A nanobody against bacterial ferrous iron transport protein A

The starting design was a 118-residue nanobody that lay across strands, loops and a helix of bacterial ferrous iron transport protein A, using all three CDRs and some framework. The structures and binding outcomes described here were all computed, and none was measured.

Target sequence: MSNSSNSNPPVPLDTLPLGSKCRIEFFAEETESLIRLMEMGLIPGSVAVIERTAPLNSPFSLRLTGTTLAVRRDDASKVMVTLLDS

Starting nanobody: QVQLVESGGGLVQAGGSLRLSCAASGSISSLSSMGWYRQAPGKERELVAAIGIETGATYYADSVKGRFTISRDNAKNTVYLQMNSLKPEDTAVYYCAALDLGTFKFYWGQGTQVTVSS

Here is the predicted structure of the unmutated complex.
Amino acid sequence: MSNSSNSNPPVPLDTLPLGSKCRIEFFAEETESLIRLMEMGLIPGSVAVIERTAPLNSPFSLRLTGTTLAVRRDDASKVMVTLLDS
Amino acid sequence: QVQLVESGGGLVQAGGSLRLSCAASGSISSLSSMGWYRQAPGKERELVAAIGIETGATYYADSVKGRFTISRDNAKNTVYLQMNSLKPEDTAVYYCAALDLGTFKFYWGQGTQVTVSS
């Protein structure tokens, strides 16, 4: 049982640095692109690692188990995540 | 699918309290989270509070931290928002929402008006 979950509220995915490990908790908004990402495995409960961020309008690269997803910065700002300890 | 029914909105003086309820029914076995959004006139809808069904994790917008509390009654599939120390800027239509992983869709309630007079 983790002792950090109650005092560590979810934050937008796009605020976390490269290499961060996080768990998807909530979506701040419903969009068509986020629904497609959910269908590809970006759902609450999933664990992801931020592999790469790129400047200006470039998508985030998220590593899930066995796959990598490109997530637009606009969408990343709407994905609420909990930073996980390594 | 999923039907969400809100209740508990109304008119209250600043500093007062209200408790919103949202009862979920239908095909609810795949719900992953439930939460409350609000929309004031001329503004975009914003997430106020959310709770994870499986994990119990909670989220609150900075503007409501310490004043609002989200909770869930697992036996009744009902989520509550206890709103204390209400301010005029909390005036909005409050919507219950749930994410269903069986359909990959958000489901929304009809909304309940909360009006805080100064």
């Amino acid at each position: 049982m983790s002792n950090s979950s109650n005092s560590n509220p979810p934050v937008p995915l796009d605020t976390l640095p490269l290499g961060s490990k996080c768990r998807i908790e909530f979506f701040a908004e419903e969009t068509e692109s986020l629904i497609r990402l959910m269908e590809m495995g970006l759902i609450p409960g999933s664990v992801a690692v931020i592999e790469r961020t790129a400047p200006l309008n470039s998508p985030f690269s998220l590593r899930l188990t066995g796959t990598t997803l490109a997530v637009r910065r606009d969408d990343a700002s709407k994905v609420m995540v909990t930073l996980l300890d390594s | 699918q999923v039907q969400l029914v809100e209740s508990g909105g109304g008119l209250v003086q600043a500093g007062g309290s209200l408790r919103l309820s949202c009862a979920a029914s239908g095909s609810i076995s795949s719900l992953s989270s439930m939460g409350w959004y609000r929309q004031a006139p001329g503004k975009e809808r914003e997430l106020v509070a959310a709770i994870g069904i499986e994990t119990g994790a909670t989220y609150y917008a900075d503007s409501v931290k310490g004043r609002f509390t989200i909770s869930r009654d697992n036996a009744k599939n009902t989520v509550y928002l206890q709103m204390n120390s209400l301010k005029p800027e909390d005036t909005a239509v409050y919507y219950c929402a749930a994410l269903d992983l069986g359909t990959f869709k958000f489901y929304w309630g009809q909304g309940t008006q909360v009006t805080v007079s100064s």

Numbering runs sequentially along each chain, without an antibody scheme. Binder S33, A50 and Y59 gathered around target F26, while binder S32, L99, L101 and F104 covered a largely hydrophobic patch formed by target M38, E39, I43 and P44. Binder F106 rested on target F27 and E30. From the framework, Y37 hydrogen-bonded to the backbone of target F27, and W108 to target E30. Each mutant was compared with its parent, the best design up to that point.

The first mutant changed Y to D at position 59, L to R at 101 and F to I at 106. Y59 had touched target P10, F26 and M80, L101 target I43, and F106 target F27 and E30. The set was predicted to be very harmful. No reliable pose emerged, possibly because two charges now faced nonpolar surfaces.

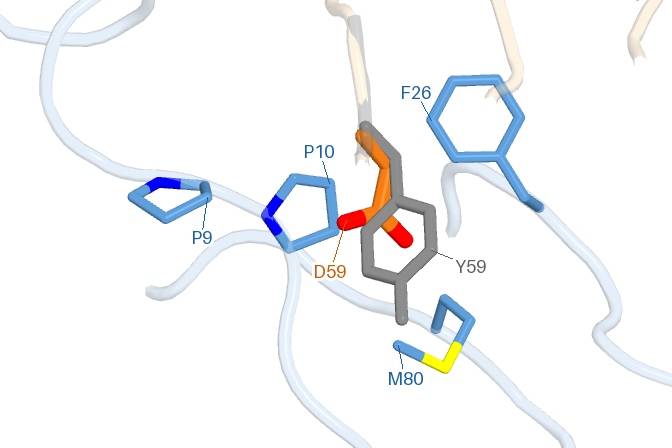
Y to D at 59, overlaid on the parent's pose, with the old side chain gray, the new one orange and target P9, P10, F26 and M80 blue. Dashes in these pictures mark polar contacts in a single prediction; some don't hold up in repeat predictions, and the text doesn't count them.

Next came S to T at position 33, which lay against target F26, and T to M at 55, which grazed target E25. These were predicted to be harmful. The binder's placement became uncertain, leaving no contacts to explain why.

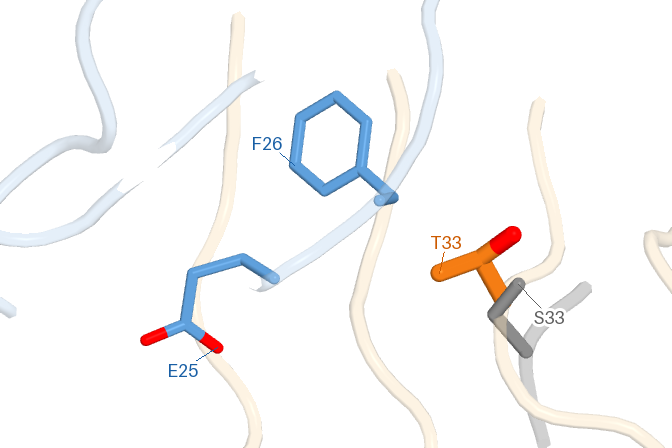
S to T at 33, beside target E25 and F26.

S to N at position 30, a CDR1 site without a steady partner, was paired with F to Y at 106, over target F27 and E30. The pair was predicted to be harmless, with little change either way. N30 stayed unengaged and Y106 kept both contacts, suggesting room for a hydroxyl on that ring.

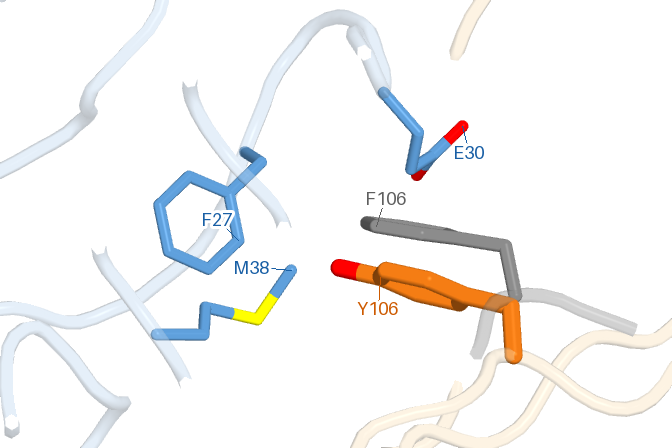
F to Y at 106, with target F27, E30 and M38.

Another mutant combined S to F at position 32, F to R at 104 and F to Y at 106. S32 had met target P44, F104 target M38, E39 and I43, and F106 target F27 and E30. The prediction was harmful, and the complex could not be modelled with confidence. Since Y106 had been tolerated, suspicion fell on the other two, particularly the charge replacing a well-packed ring at 104.

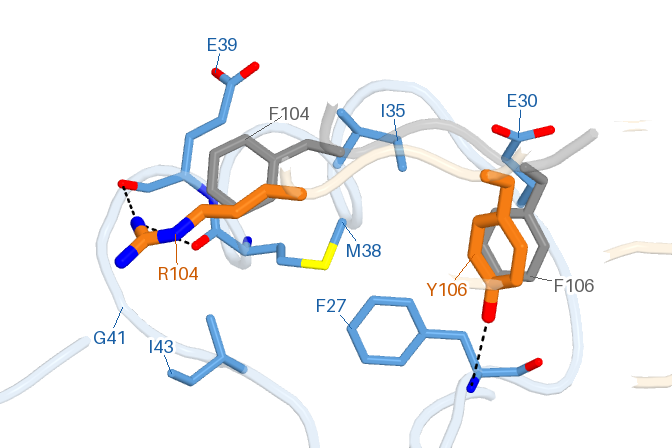
F to R at 104 and F to Y at 106, near target F27, E30, M38, E39 and I43.

In CDR1, S to Y at positions 32 and 33 replaced the serines touching target P44 and F26, respectively. This was predicted to be neutral. Both tyrosines reached target P44, Y33 kept target F26, and Y32 and Y33 hydrogen-bonded to the target backbone at G45 and F27, respectively. The added contacts brought no evident gain, and the parent was retained.

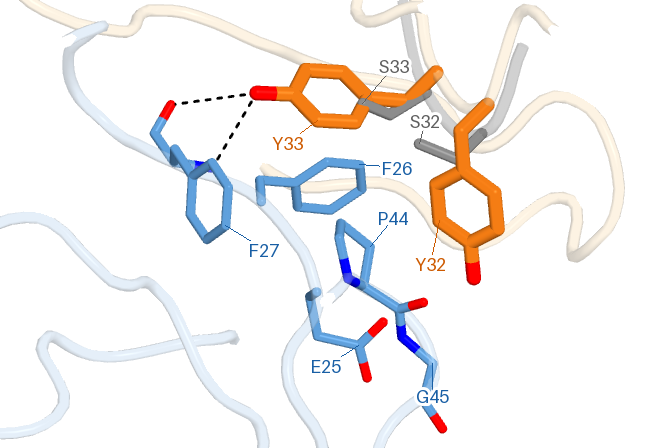
S to Y at 32 and 33, with target F26, F27, P44 and G45.

A to K at position 57, which skimmed target E25 and F26, came with F to N at 104 and F to Y at 106, the rings covering target M38, E39 and I43 and target F27 and E30. Together they were predicted to be strongly harmful. There was no dependable pose; a small polar residue at 104 may have covered the helix poorly, or lysine may have crowded 57.

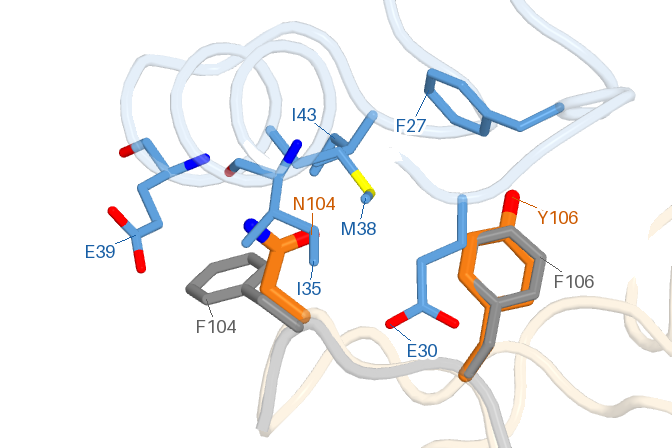
F to N at 104 and F to Y at 106, overlaid on the parent's pose by target F27, E30, M38 and E39.

G to E at position 52, L to V at 99 and F to Y at 106 followed. G52 had brushed target F26, L99 had met target M38 and P44, and F106 target F27 and E30. This combination was predicted to be harmful and gave no settled binding mode. A carboxylate forced beside target F26 and acidic E25 was one plausible cause.

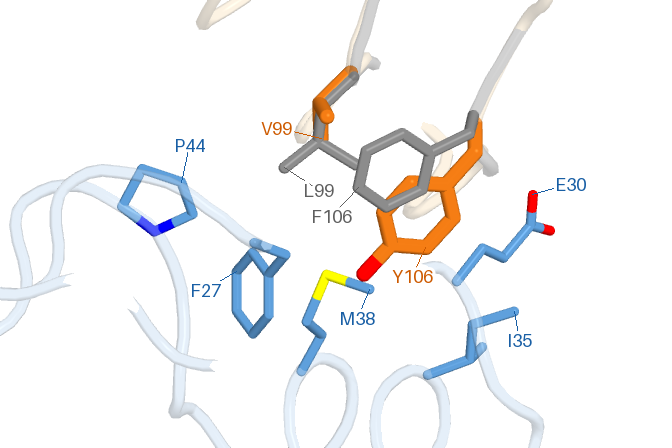
F to Y at 106 and L to V at 99, overlaid on the parent's pose near target F27, E30, M38 and P44.

The next mutant carried S to A at position 32, T to W at 58 and L to V at 99. S32 had touched target P44, T58 had only just reached target P10 and F26, and L99 had lain on target M38 and P44. Predicted to be very helpful, the three mutations passed into a new parent. W58 packed against target N6 and hydrogen-bonded to it through its own backbone, while A32 and V99 kept their partners. Binder L47 also gained target A28, and binder F106 target I35. The new foothold may have mattered, though no mutation was tested alone.

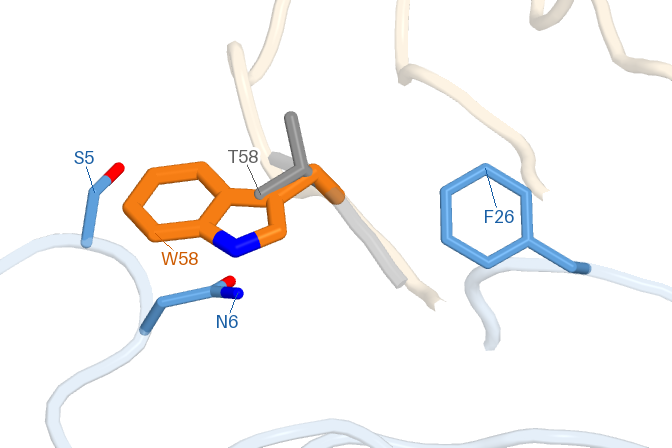
T to W at 58, with target S5, N6 and F26.

On that parent came A to F at position 57, V to P at 99 and F to Y at 106. A57 had contacted target F26, V99 target M38 and P44, and F106 target F27, E30, I35 and M38. The predicted effect was very harmful. No trustworthy pose was found; proline might have distorted CDR3, or phenylalanine overfilled the space at 57.

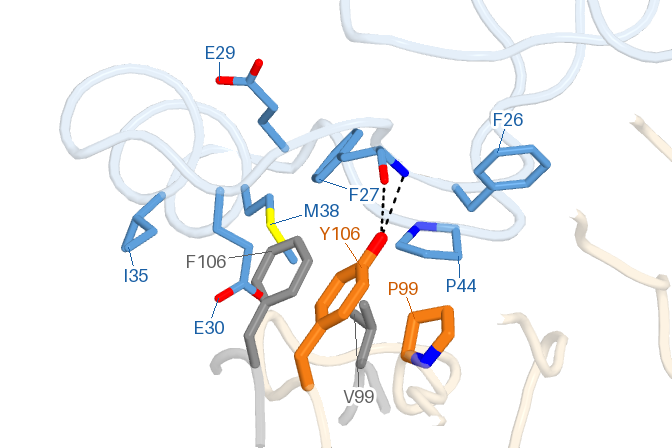
F to Y at 106 and V to P at 99, among target F27, E30, I35, M38 and P44.

F to I at position 104 replaced the ring on target M38, E39 and I43, while K to R at 105 changed a residue grazing target M38. This was predicted to be helpful, and both were carried forward. I104 held target M38 and E39 but released I43, R105 had no steady partner, and binder V99 lost target M38. Perhaps isoleucine fitted the helix more comfortably, but the contacts alone did not explain the gain.

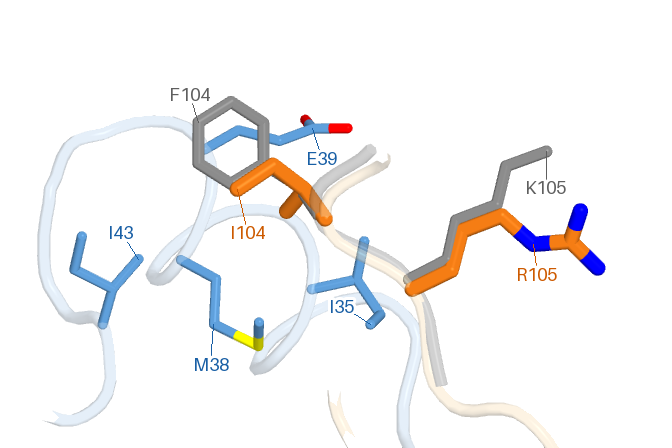
F to I at 104 and K to R at 105, by target I35, M38, E39 and I43.

G to L at position 52, at the edge of target F26, was joined by W to T at 58, on target N6, and F to R at 106, on target F27, E30 and I35. The mutations were predicted to be severely harmful, and the binder could not be placed reliably. Losing two aromatic contacts while adding bulk at 52 offered several possible causes.

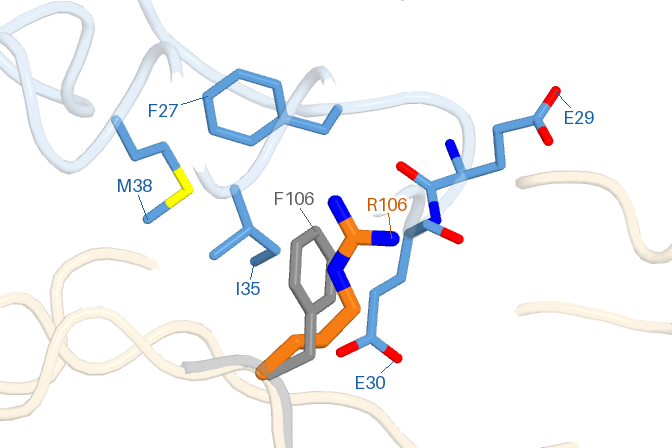
F to R at 106, overlaid on the parent's pose with target F27, E30 and I35.

Around target F26, S to N at position 33 and A to L at 50 enlarged two residues packed against the ring, and G to V at 52 one that skimmed it. This was predicted to be harmful. L50 still met target F26, but N33 and V52 made only glancing contacts. Binder T55 lost target R23 and its hydrogen bond to target E25, and binder A57 also left E25, as though the bulk had displaced CDR2.

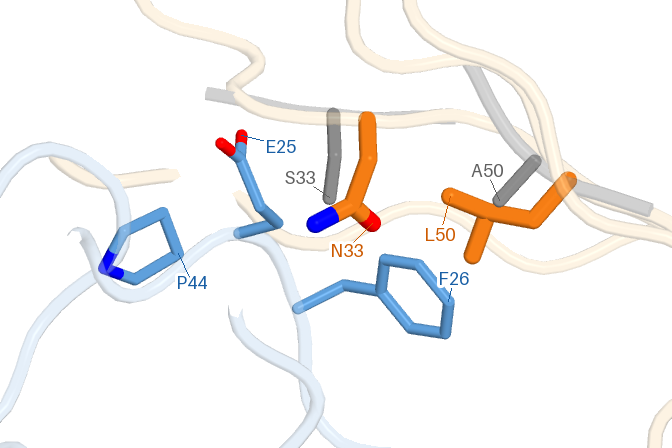
S to N at 33 and A to L at 50, with target E25, F26 and P44.

Then came A to P at position 32, W to V at 58 and Y to N at 59. A32 had rested on target P44, W58 on target N6, and Y59 on target P10, F26 and M80. A very harmful effect was predicted, with no convincing pose. Stripping two large rings from CDR2 probably cost packing, though proline could also have disturbed CDR1.

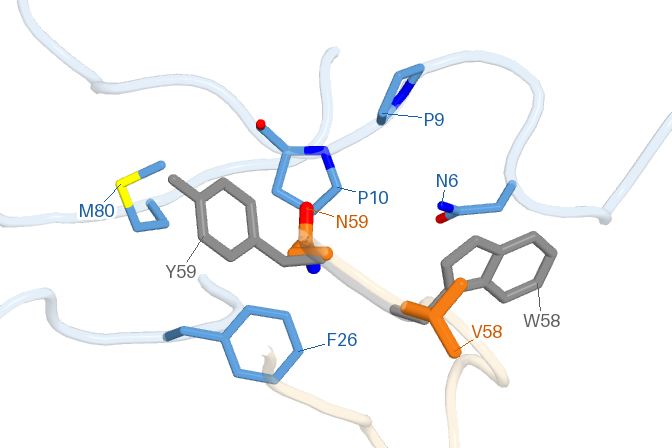
Y to N at 59 and W to V at 58, overlaid on the parent's pose near target N6, P10, F26 and M80.

V to L at position 99, on target P44, and I to F at 104, on target M38 and E39, restored two starting residues. The reversal was predicted to be very harmful. L99 added target F27 and M38, and F104 regained target I43, but binder T55, A57 and F106 lost their packing on target R23, E25 and I35, respectively. The larger pair seemed to gain local contact at the expense of overall seating.

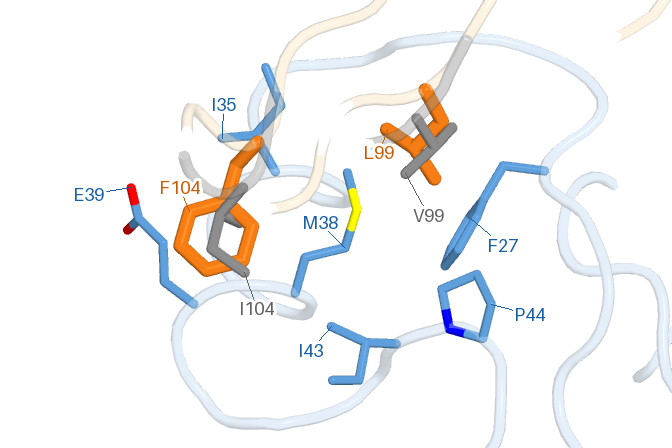
I to F at 104 and V to L at 99, against target F27, M38, E39, I43 and P44.

Y to I at position 59 and L to I at 101 altered the residues covering target P10, F26 and M80 and target I43, respectively. They were predicted to be harmless but no improvement, so the parent stood. Both isoleucines kept the same partners, implying that nonpolar surface mattered more at 59 than the ring or hydroxyl.

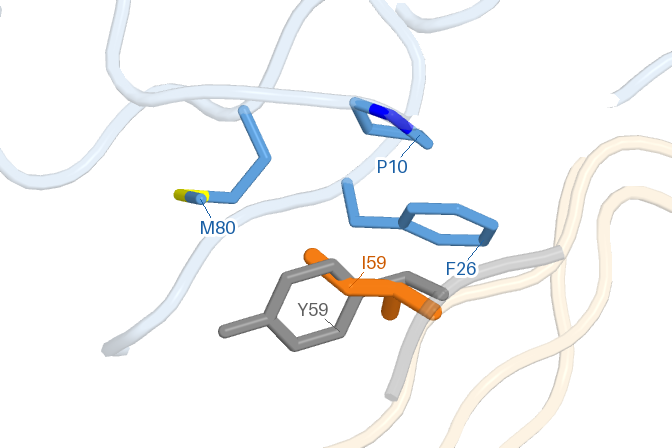
Y to I at 59, with target P10, F26 and M80.

E to V at position 54 and G to P at 56 changed two CDR2 residues that lacked any lasting target contact. The pair was predicted to be helpful, and this mutant became the parent. V54 now packed against target P44, and P56 lightly touched target R23. The added hydrophobic contact, the removed charge or a stiffer loop could each have contributed.

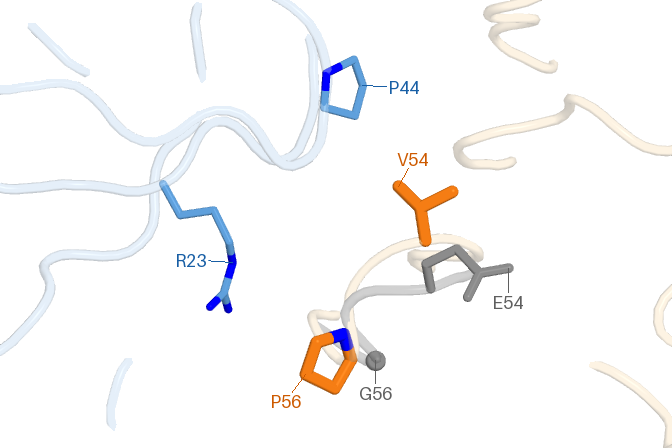
G to P at 56 and E to V at 54, beside target R23 and P44.

G to R at position 52, T to Q at 55 and I to S at 104 came next. G52 had skimmed target F26, T55 had packed on target R23 and E25 with a hydrogen bond to the latter, and I104 had covered target M38 and E39. The set was predicted to be strongly harmful. R52 met target F26 and formed a salt bridge with target E25, but sat near positively charged target R23. Binder Q55 disengaged, V54 and A57 lost their packing, and S104 kept only target E39. The salt bridge apparently could not repay those losses.

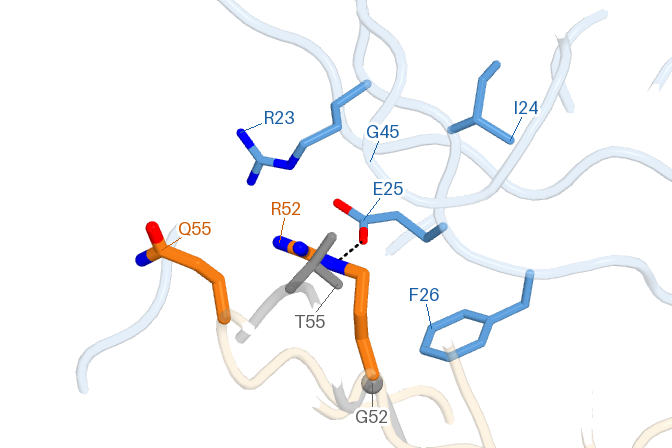
G to R at 52 and T to Q at 55, with target R23, E25 and F26.

V to P at position 54, A to L at 57 and I to L at 104 replaced residues on target P44, target E25 and F26, and target M38 and E39, respectively. The prediction was very harmful, and the pose was unresolved. Crowding at 57 would fit the earlier lysine and phenylalanine mutants, although the other mutations could have shared the blame.

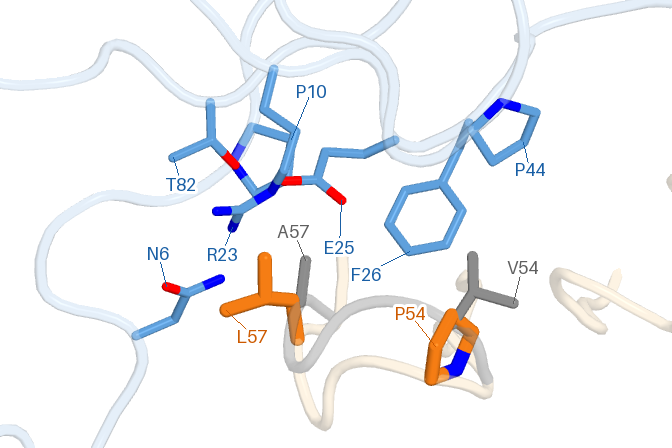
A to L at 57 and V to P at 54, overlaid on the parent's pose near target E25, F26 and P44.

The best design overall therefore carried A32, V54, P56, W58, V99, I104 and R105. Together these mutations were predicted to be very helpful relative to the start, and the interface was modelled with confidence.

Final nanobody: QVQLVESGGGLVQAGGSLRLSCAASGSISSLASMGWYRQAPGKERELVAAIGIVTPAWYYADSVKGRFTISRDNAKNTVYLQMNSLKPEDTAVYYCAAVDLGTIRFYWGQGTQVTVSS

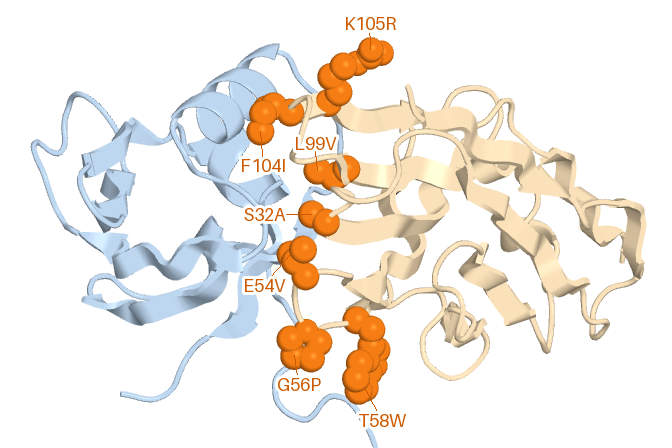
The final complex, with the target pale blue, the binder pale orange and side chains differing from the start as orange spheres.

On this target, the predictions favored close, mostly hydrophobic packing. Around target F26, that meant small binder residues at 50 and 57, glycine at 52, and tyrosine or isoleucine at 59, flanked by binder T55 on target R23 and E25 and binder W58 on target N6. Over target M38, E39, I43 and P44, they favored aliphatic binder residues: A32, V54, V99, I104, and leucine or isoleucine at 101. An aromatic ring at binder 106 and the framework hydrogen bonds from Y37 and W108 held target F27 and E30.

They disfavored bulk at binder 52 or 57, polar or charged replacements at 59, 101 and 104, arginine at 106, and the return of L99 with F104, although each of these lessons came from combined mutations. Extra contacts were not enough in themselves, especially when the rest of the interface loosened.